A phenylalanine near the end of a helix marks this site on a bacterial DUF86 domain-containing protein. Around it lie polar helical surfaces and a short loop bearing a tyrosine and an aspartate. The binder was a nanobody, numbered here sequentially along the chain rather than by an antibody scheme. Nothing was tested at the bench: the structures and all effects on binding were computed.

Target sequence: MYDKDILNLKSALNALNKIINYFSGYDNADGFYHNQRDFNASMMNFIVIGEMVSRLSDGTVDKYKNVDWYKIRGFRNIIAHNYFGIDAEEVWDIIQNHLPELQIELQKMITSKECVSEESSELDRWR

Starting nanobody: QVQLVESGGGLVQAGGSLRLSCAASGNIRKIVVMGWYRQTPGSQRELVATIINTKRGFAGNTNYVDSVKGRFTISGDNAKNTVYLQMSSLKPEDTAVYYCNLDLWNDEVDDVDTYWGQGTQVTVSS

This is the structural model for those sequences.
């Protein structure tokens, strides 16, 4: 099975985990938004998630229907095209209410593919 | 290094209540997420409730699957490294093995380390 999907999924999962780490010190959307370092780093990691998802094979995307692939790609496009119009409350809602579920789905995909694919010497090059 | 032990599961009649506990021991660093998940035979593990650690602690940053909103409450006690799931108005469809999890931030690899409990059975009878 194609190992590139596993690497892209792992990269997306790492970016997701970074977003949650940056988010975890804030009490509300306004506080998070006004810390430009943490907020901008989080937005960059949303772009990474969208990019890694866009590189997944059609077979992977078609197999895992619990993931809203359009929403993931759509949010990346909003960041890329309208960065300064991003709604702080919408970002807060996505992180709080949707990222934990996406984390589980990404882990399921990685686990399933590792069970099927043969070992590759390049698979252990996590950051 | 980190072990999670669930307790509080068991058999309960519909409409009843249970409180699940999950105690973490070992080298506990920054906790970023605490959660409860459940799994029935033949299904994939599903999210029940999560809480993201904030300055306010365990309020305002909780997430629940729709089927348990208003009935279940996740909470944590950072001093005891323990996460709870208060389950009320239990229904037969809540029958599952419940797992707790913790995500601890690991600065050395710039990622989380995820720890899971062994699971505790909750059975709701009519």
């Amino acid at each position: 099975m194609y190992d590139k999907d596993i690497l892209n999924l792992k990269s997306a999962l790492n970016a997701l985990n970074k977003i949650i780490n940056y988010f975890s010190g804030y009490d509300n959307a306004d506080g998070f938004y006004h810390n430009q370092r943490d907020f901008n780093a989080s937005m960059m990691n949303f772009i990474v998630i969208g990019e890694m998802v866009s590189r997944l094979s059609d077979g992977t995307v078609d197999k895992y229907k619990n993931v809203d692939w359009y929403k993931i790609r759509g949010f990346r496009n909003i960041i890329a095209h309208n960065y300064f119009g991003i709604d702080a409350e919408e970002v807060w809602d996505i992180i709080q209410n949707h990222l934990p579920e996406l984390q589980i789905e990404l882990q399921k995909m990685i686990t399933s593919k590792e069970c099927v694919s043969e070992e590759s010497s390049e698979l252990d090059r996590w950051r | 290094q980190v072990q999670l032990v669930e307790s509080g599961g068991g058999l309960v009649q519909a409409g009843g209540s249970l409180r699940l506990s999950c105690a973490a021991s070992g080298n506990i660093r920054k906790i970023v997420v605490m959660g409860w998940y459940r799994q029935t035979p033949g299904s994939q593990r599903e999210l029940v409730a999560t809480i993201i650690n904030t300055k306010r602690g365990f309020a305002g940053n909780t997430n629940y699957v729709d089927s348990v909103k208003g009935r279940f409450t996740i909470s944590g006690d950072n001093a005891k490294n323990t996460v709870y799931l208060q389950m009320s108005s239990l229904k037969p469809e809540d029958t599952a093995v419940y797992y707790c999890n913790l995500d601890l931030w690991n600065d050395e690899v710039d990622d989380v380390d995820t720890y899971w409990g062994q699971g505790t059975q909750v059975t709701v009878s009519s």

In the starting model, CDR1 met the target's Asn21 and Ser24, CDR2 ran from its Phe23 to its Asp27, and CDR3 lay along its Asn14, Asn17, Lys18 and Asn21. Each mutant carried one substitution in the nanobody and was compared with the reference, the best design up to that point.

Thr54→Val, in CDR2, left the calculation essentially indifferent. Threonine had rested against the target's Ser24 and Tyr26, whereas valine made a backbone-to-backbone hydrogen bond with Ser24. The two side chains have nearly the same shape, so the threonine hydroxyl was probably contributing little. The starting design remained the reference.

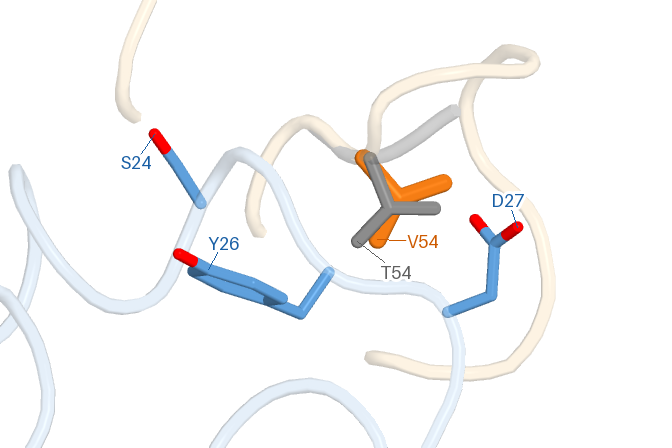
Thr54→Val near Ser24, Tyr26 and Asp27, with the old side chain gray, the new one orange and target residues blue. The close-ups each come from a single predicted structure, whose polar contacts are dashed; only those that persist from model to model count as bonds in the text.

Trp105→Phe, in CDR3, was strongly disfavored. The tryptophan had lain across the target's Asn17, Lys18 and Asn21, and without it the nanobody could not be placed reliably. A broad indole can cover the flanks of polar side chains along a helix, and a smaller ring may have covered too little.

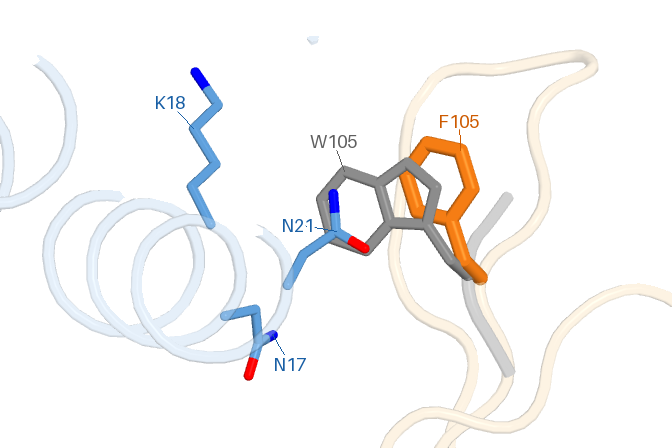
Trp105→Phe, overlaid on the reference pose, with the target's Asn17, Lys18 and Asn21.

The calculation also strongly disfavored Val32→His in CDR1. Valine had only grazed the target's Asn21 and Ser24, yet the mutant had no dependable binding pose. A light contact need not mean spare room: the larger, polar ring may have crowded the helix or disturbed the nanobody's own loops.

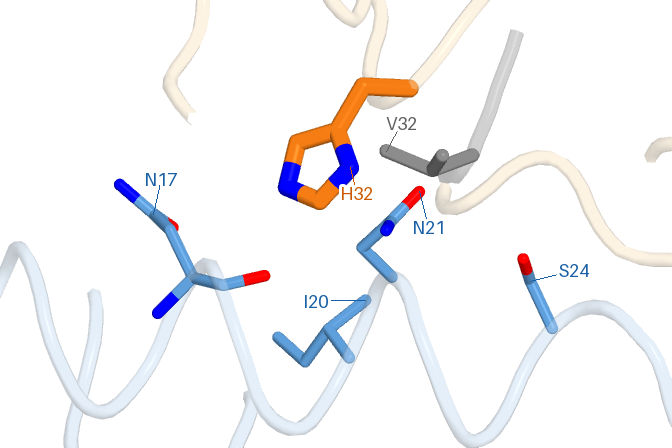
Val32→His beside the target's Asn17, Ile20, Asn21 and Ser24.

Lys30→Met, also in CDR1, was heavily disfavored. Lysine had hydrogen-bonded to the target's Asn21 and Ser24. Methionine has similar reach and no amino group, but with no trustworthy model of the mutant complex, it was unclear whether the missing bonds caused the drop.

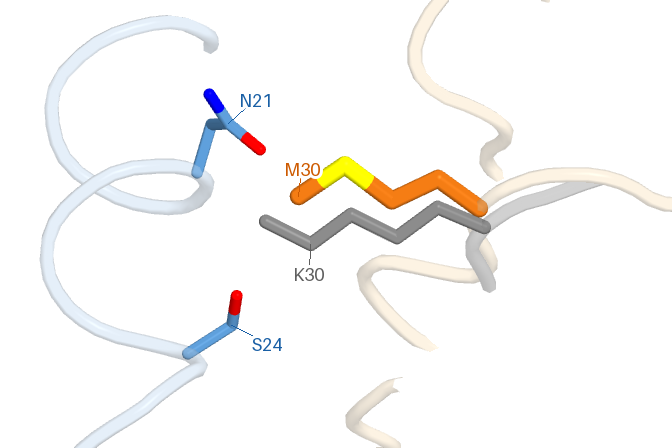
Lys30→Met, overlaid on the reference pose, with the target's Asn21 and Ser24.

Asp111→Leu, in CDR3, was disfavored by a wide margin. Aspartate had sat against the target's Asn14 and hydrogen-bonded to both it and Asn17; with leucine, the docking became uncertain. Asparagine amides offer hydrogen-bond donors, which a carboxylate can accept and a hydrocarbon side chain cannot, so lost polar pairing was a plausible cause.

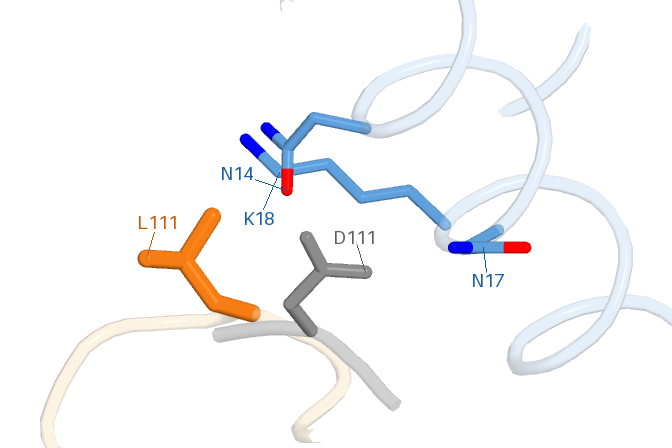
Asp111→Leu near the target's Asn14, Asn17 and Lys18.

With Lys55→Glu, in CDR2, the calculation strongly disfavored the mutant. Lysine had leaned on the target's Gly25 and Asp27, with a backbone hydrogen bond to the latter. Glutamate yielded no convincing pose, perhaps because it put a negative charge beside that aspartate.

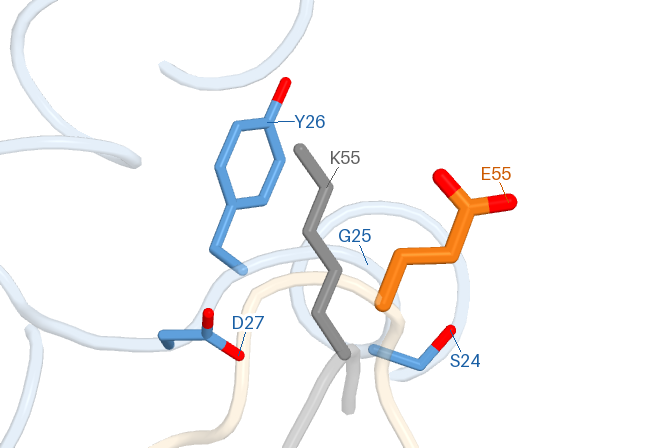
Lys55→Glu, overlaid on the reference pose, with the target's Ser24, Gly25, Tyr26 and Asp27.

Thr114→Met, in CDR3, was favored by the calculation. Threonine had made no consistent contact, while the longer methionine just reached the target's Gln103 and Gln107. Elsewhere, the nanobody's framework Leu47 settled against the target's Pro100 and Glu101, and its Arg56 formed a salt bridge with the target's Asp27. Hydrogen bonds from the nanobody's Lys30 to Ser24 and from its Gly60 backbone to Gln96 disappeared. Since the new direct contact was so light, the benefit may have come from a small reseating of the whole binder. This mutant became the reference.

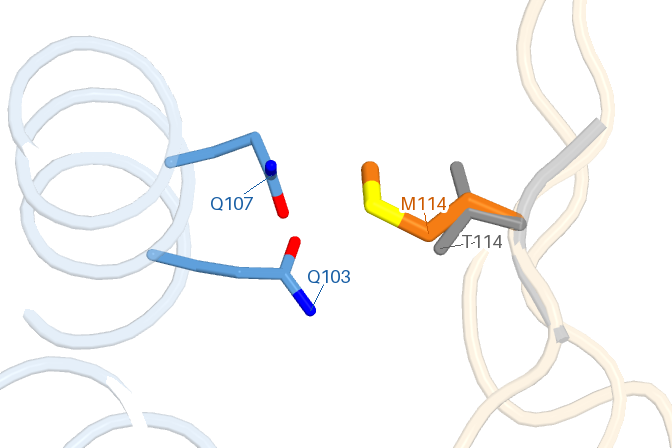
Thr114→Met beside the target's Gln103 and Gln107.

Trp105→Phe, repeated with Met114 in place, was again strongly disfavored. Tryptophan had still covered the target's Asn17, Lys18 and Asn21, and phenylalanine again left the pose unresolved. The same result on both backgrounds suggested that the fit depended on the larger ring.

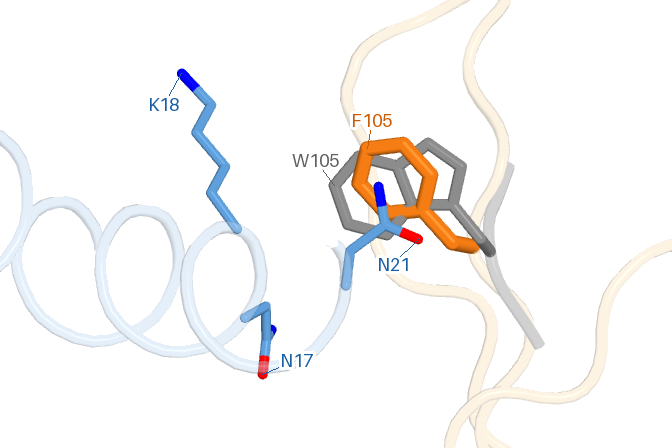
Trp105→Phe, overlaid on the Met114 reference pose, with the target's Asn17, Lys18 and Asn21.

The calculation sharply disfavored Asp111→Arg. The aspartate had retained its hydrogen bonds to the target's Asn14 and Asn17, whereas the arginine mutant found no reliable placement. Arginine is polar, but it is long, positive and a hydrogen-bond donor. Taken with the leucine result, this pointed to a need for a short acceptor.

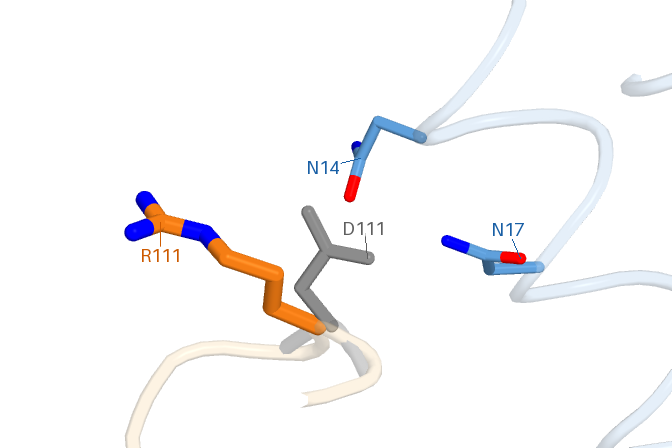
Asp111→Arg near the target's Asn14 and Asn17.

Ile52→Phe, in CDR2, was favored. Isoleucine had touched the target's Phe23 and Ser24. Phenylalanine kept the Phe23 contact and traded Ser24 for Gln96 and Pro100, spanning the gap to another helix. Aromatic and proline rings are good partners for a phenyl group, which probably filled this space more completely. The nanobody's Val32 also gained packing against the target's Ile20, its Thr54 against Tyr26, and its Asn61 hydrogen-bonded to Gln96. Phe52 joined Met114 in the reference.

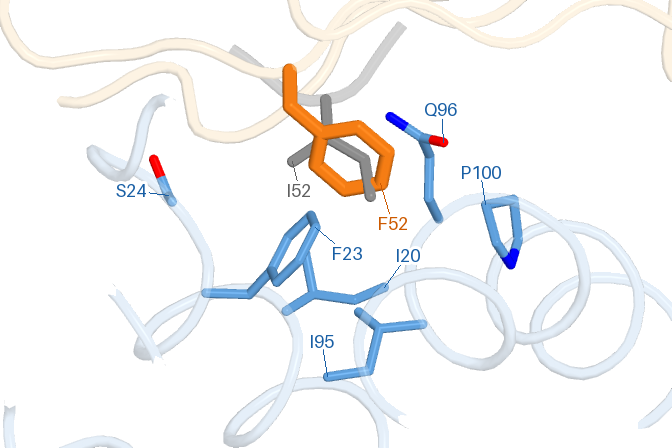
Ile52→Phe among the target's Ile20, Phe23, Ser24, Ile95, Gln96 and Pro100.

Phe52→Tyr was disfavored by the calculation. The ring still met the target's Phe23 and Gln96 and now hydrogen-bonded to the backbone of its Ile95, but no longer lay against Pro100. The nanobody also lost Val32 packing with Ser24, Thr54 packing with Tyr26 and a backbone hydrogen bond from Lys55 to Gly25. Accommodating the hydroxyl may have shifted the ring and its neighbors, so that the new hydrogen bond cost more than it returned. Phenylalanine stayed.

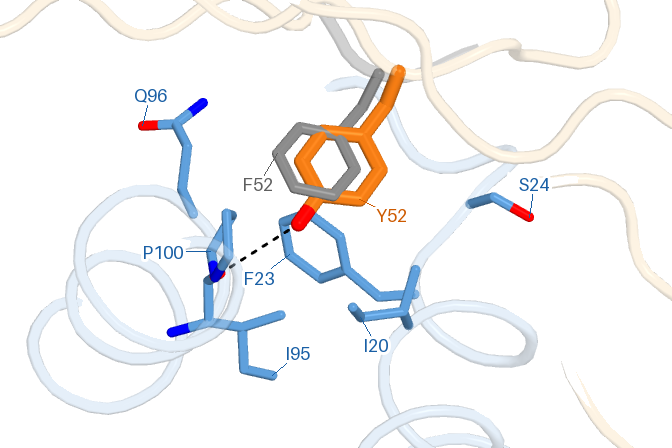
Phe52→Tyr among the target's Ile20, Phe23, Ser24, Ile95, Gln96 and Pro100.

The calculation favored Asp103→Gln in CDR3. Old and new side chains both hydrogen-bonded to the target's Gln103, which happens to share the number. The nanobody's Met114 now packed against the target's Gln107, and its Thr54 gained a backbone hydrogen bond with Ser24. In exchange, its Val32 left Ser24, its Thr50 left Pro100, and its Asn53 lost a backbone bond with Gly25. A longer, neutral amide may be easier to bury than a carboxylate, though these mixed changes did not settle the reason. The substitution was carried into the reference.

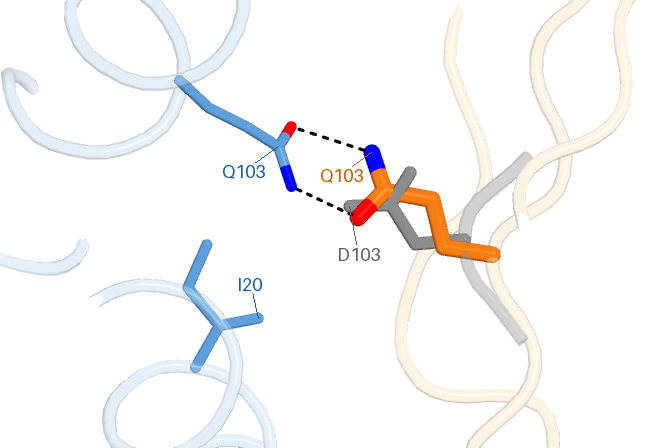
Asp103→Gln with the target's Ile20 and Gln103.

Arg56→Asn, in CDR2, was neither favored nor disfavored. Arginine's packing and salt bridge with the target's Asp27 gave way to a hydrogen bond to the same residue, and the nanobody's Thr54 lost its backbone bond with Ser24. A neutral polar partner apparently served Asp27 about as well as a positive one. The reference kept arginine.

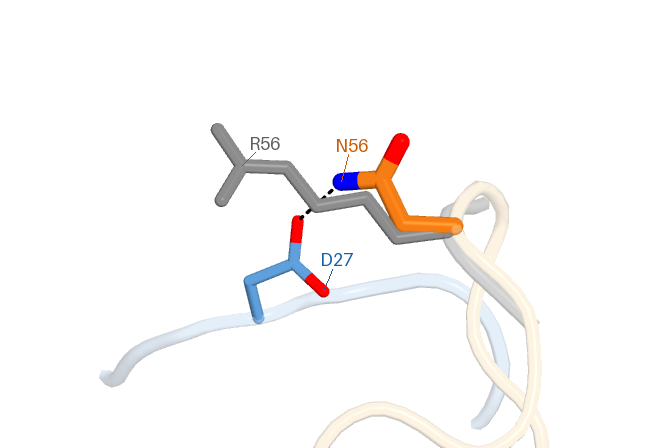
Arg56→Asn beside the target's Asp27.

Arg29→Tyr, in CDR1, made no appreciable difference to the calculation. Neither residue engaged the target consistently, which probably explained why such different chemistry was tolerated. The substitution was not kept.

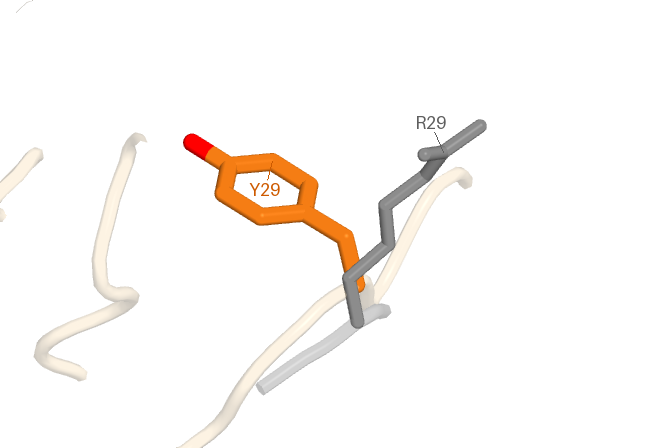
Arg29→Tyr, with no target residue near enough to be drawn.

Lys30→Tyr came out about level with the reference. Lysine's remaining hydrogen bond, to the target's Asn21, was lost and tyrosine made no lasting contact, while the nanobody's Lys55 gained packing against the target's Gly25. That hydrogen bond therefore looked dispensable on this background, and lost bonding alone was a doubtful explanation for the earlier methionine result. Lysine was retained.

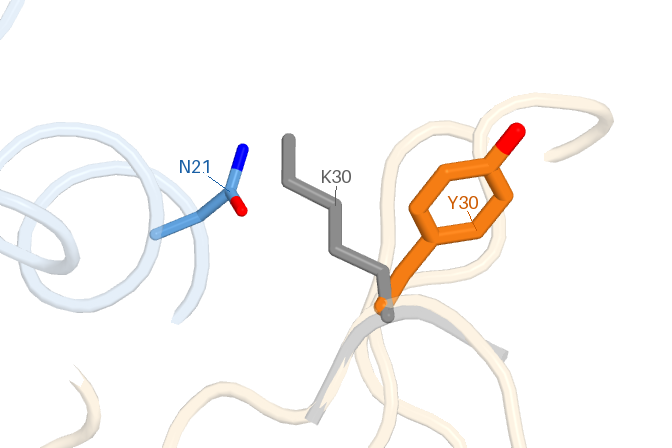
Lys30→Tyr beside the target's Asn21.

The best design overall was Ile52→Phe/Asp103→Gln/Thr114→Met. The calculation strongly favored it over the starting nanobody and placed it on the target with confidence.

Its sequence: QVQLVESGGGLVQAGGSLRLSCAASGNIRKIVVMGWYRQTPGSQRELVATIFNTKRGFAGNTNYVDSVKGRFTISGDNAKNTVYLQMSSLKPEDTAVYYCNLQLWNDEVDDVDMYWGQGTQVTVSS

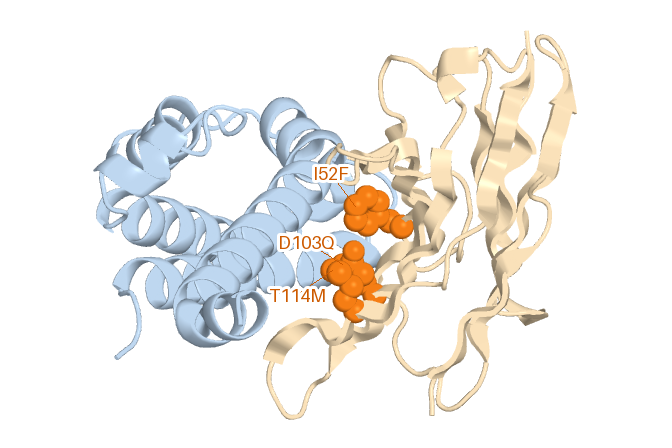
The final complex, with the target pale blue, the nanobody pale orange and the side chains that differ from the start shown as orange spheres.

The predictions favored a binder that gripped the helix bearing the target's Asn14, Asn17, Lys18 and Asn21 with a broad tryptophan at 105 and a short hydrogen-bond acceptor, aspartate, at 111. Among the target's Ile20, Phe23 and Gln96, they preferred a plain phenyl ring at binder position 52, with a small valine at 32 against Ile20. The target's Gln103 and Gln107 were best met by a neutral amide at 103 and a long nonpolar side chain at 114. The framework added packing, with Leu47 on the target's Pro100 and Glu101, and Tyr37, Arg45 and Trp116 on its Ile104, although these positions were never varied.

Near the target's Asp27, the calculation accepted arginine or asparagine at binder position 56 and threonine or valine at 54. It also tolerated tyrosine at 29 or 30. The choices to avoid, as predicted, were a smaller ring at 105, leucine or arginine at 111, histidine at 32, an acidic residue at 55, an added hydroxyl on the ring at 52 and, at least on the starting background, methionine at 30.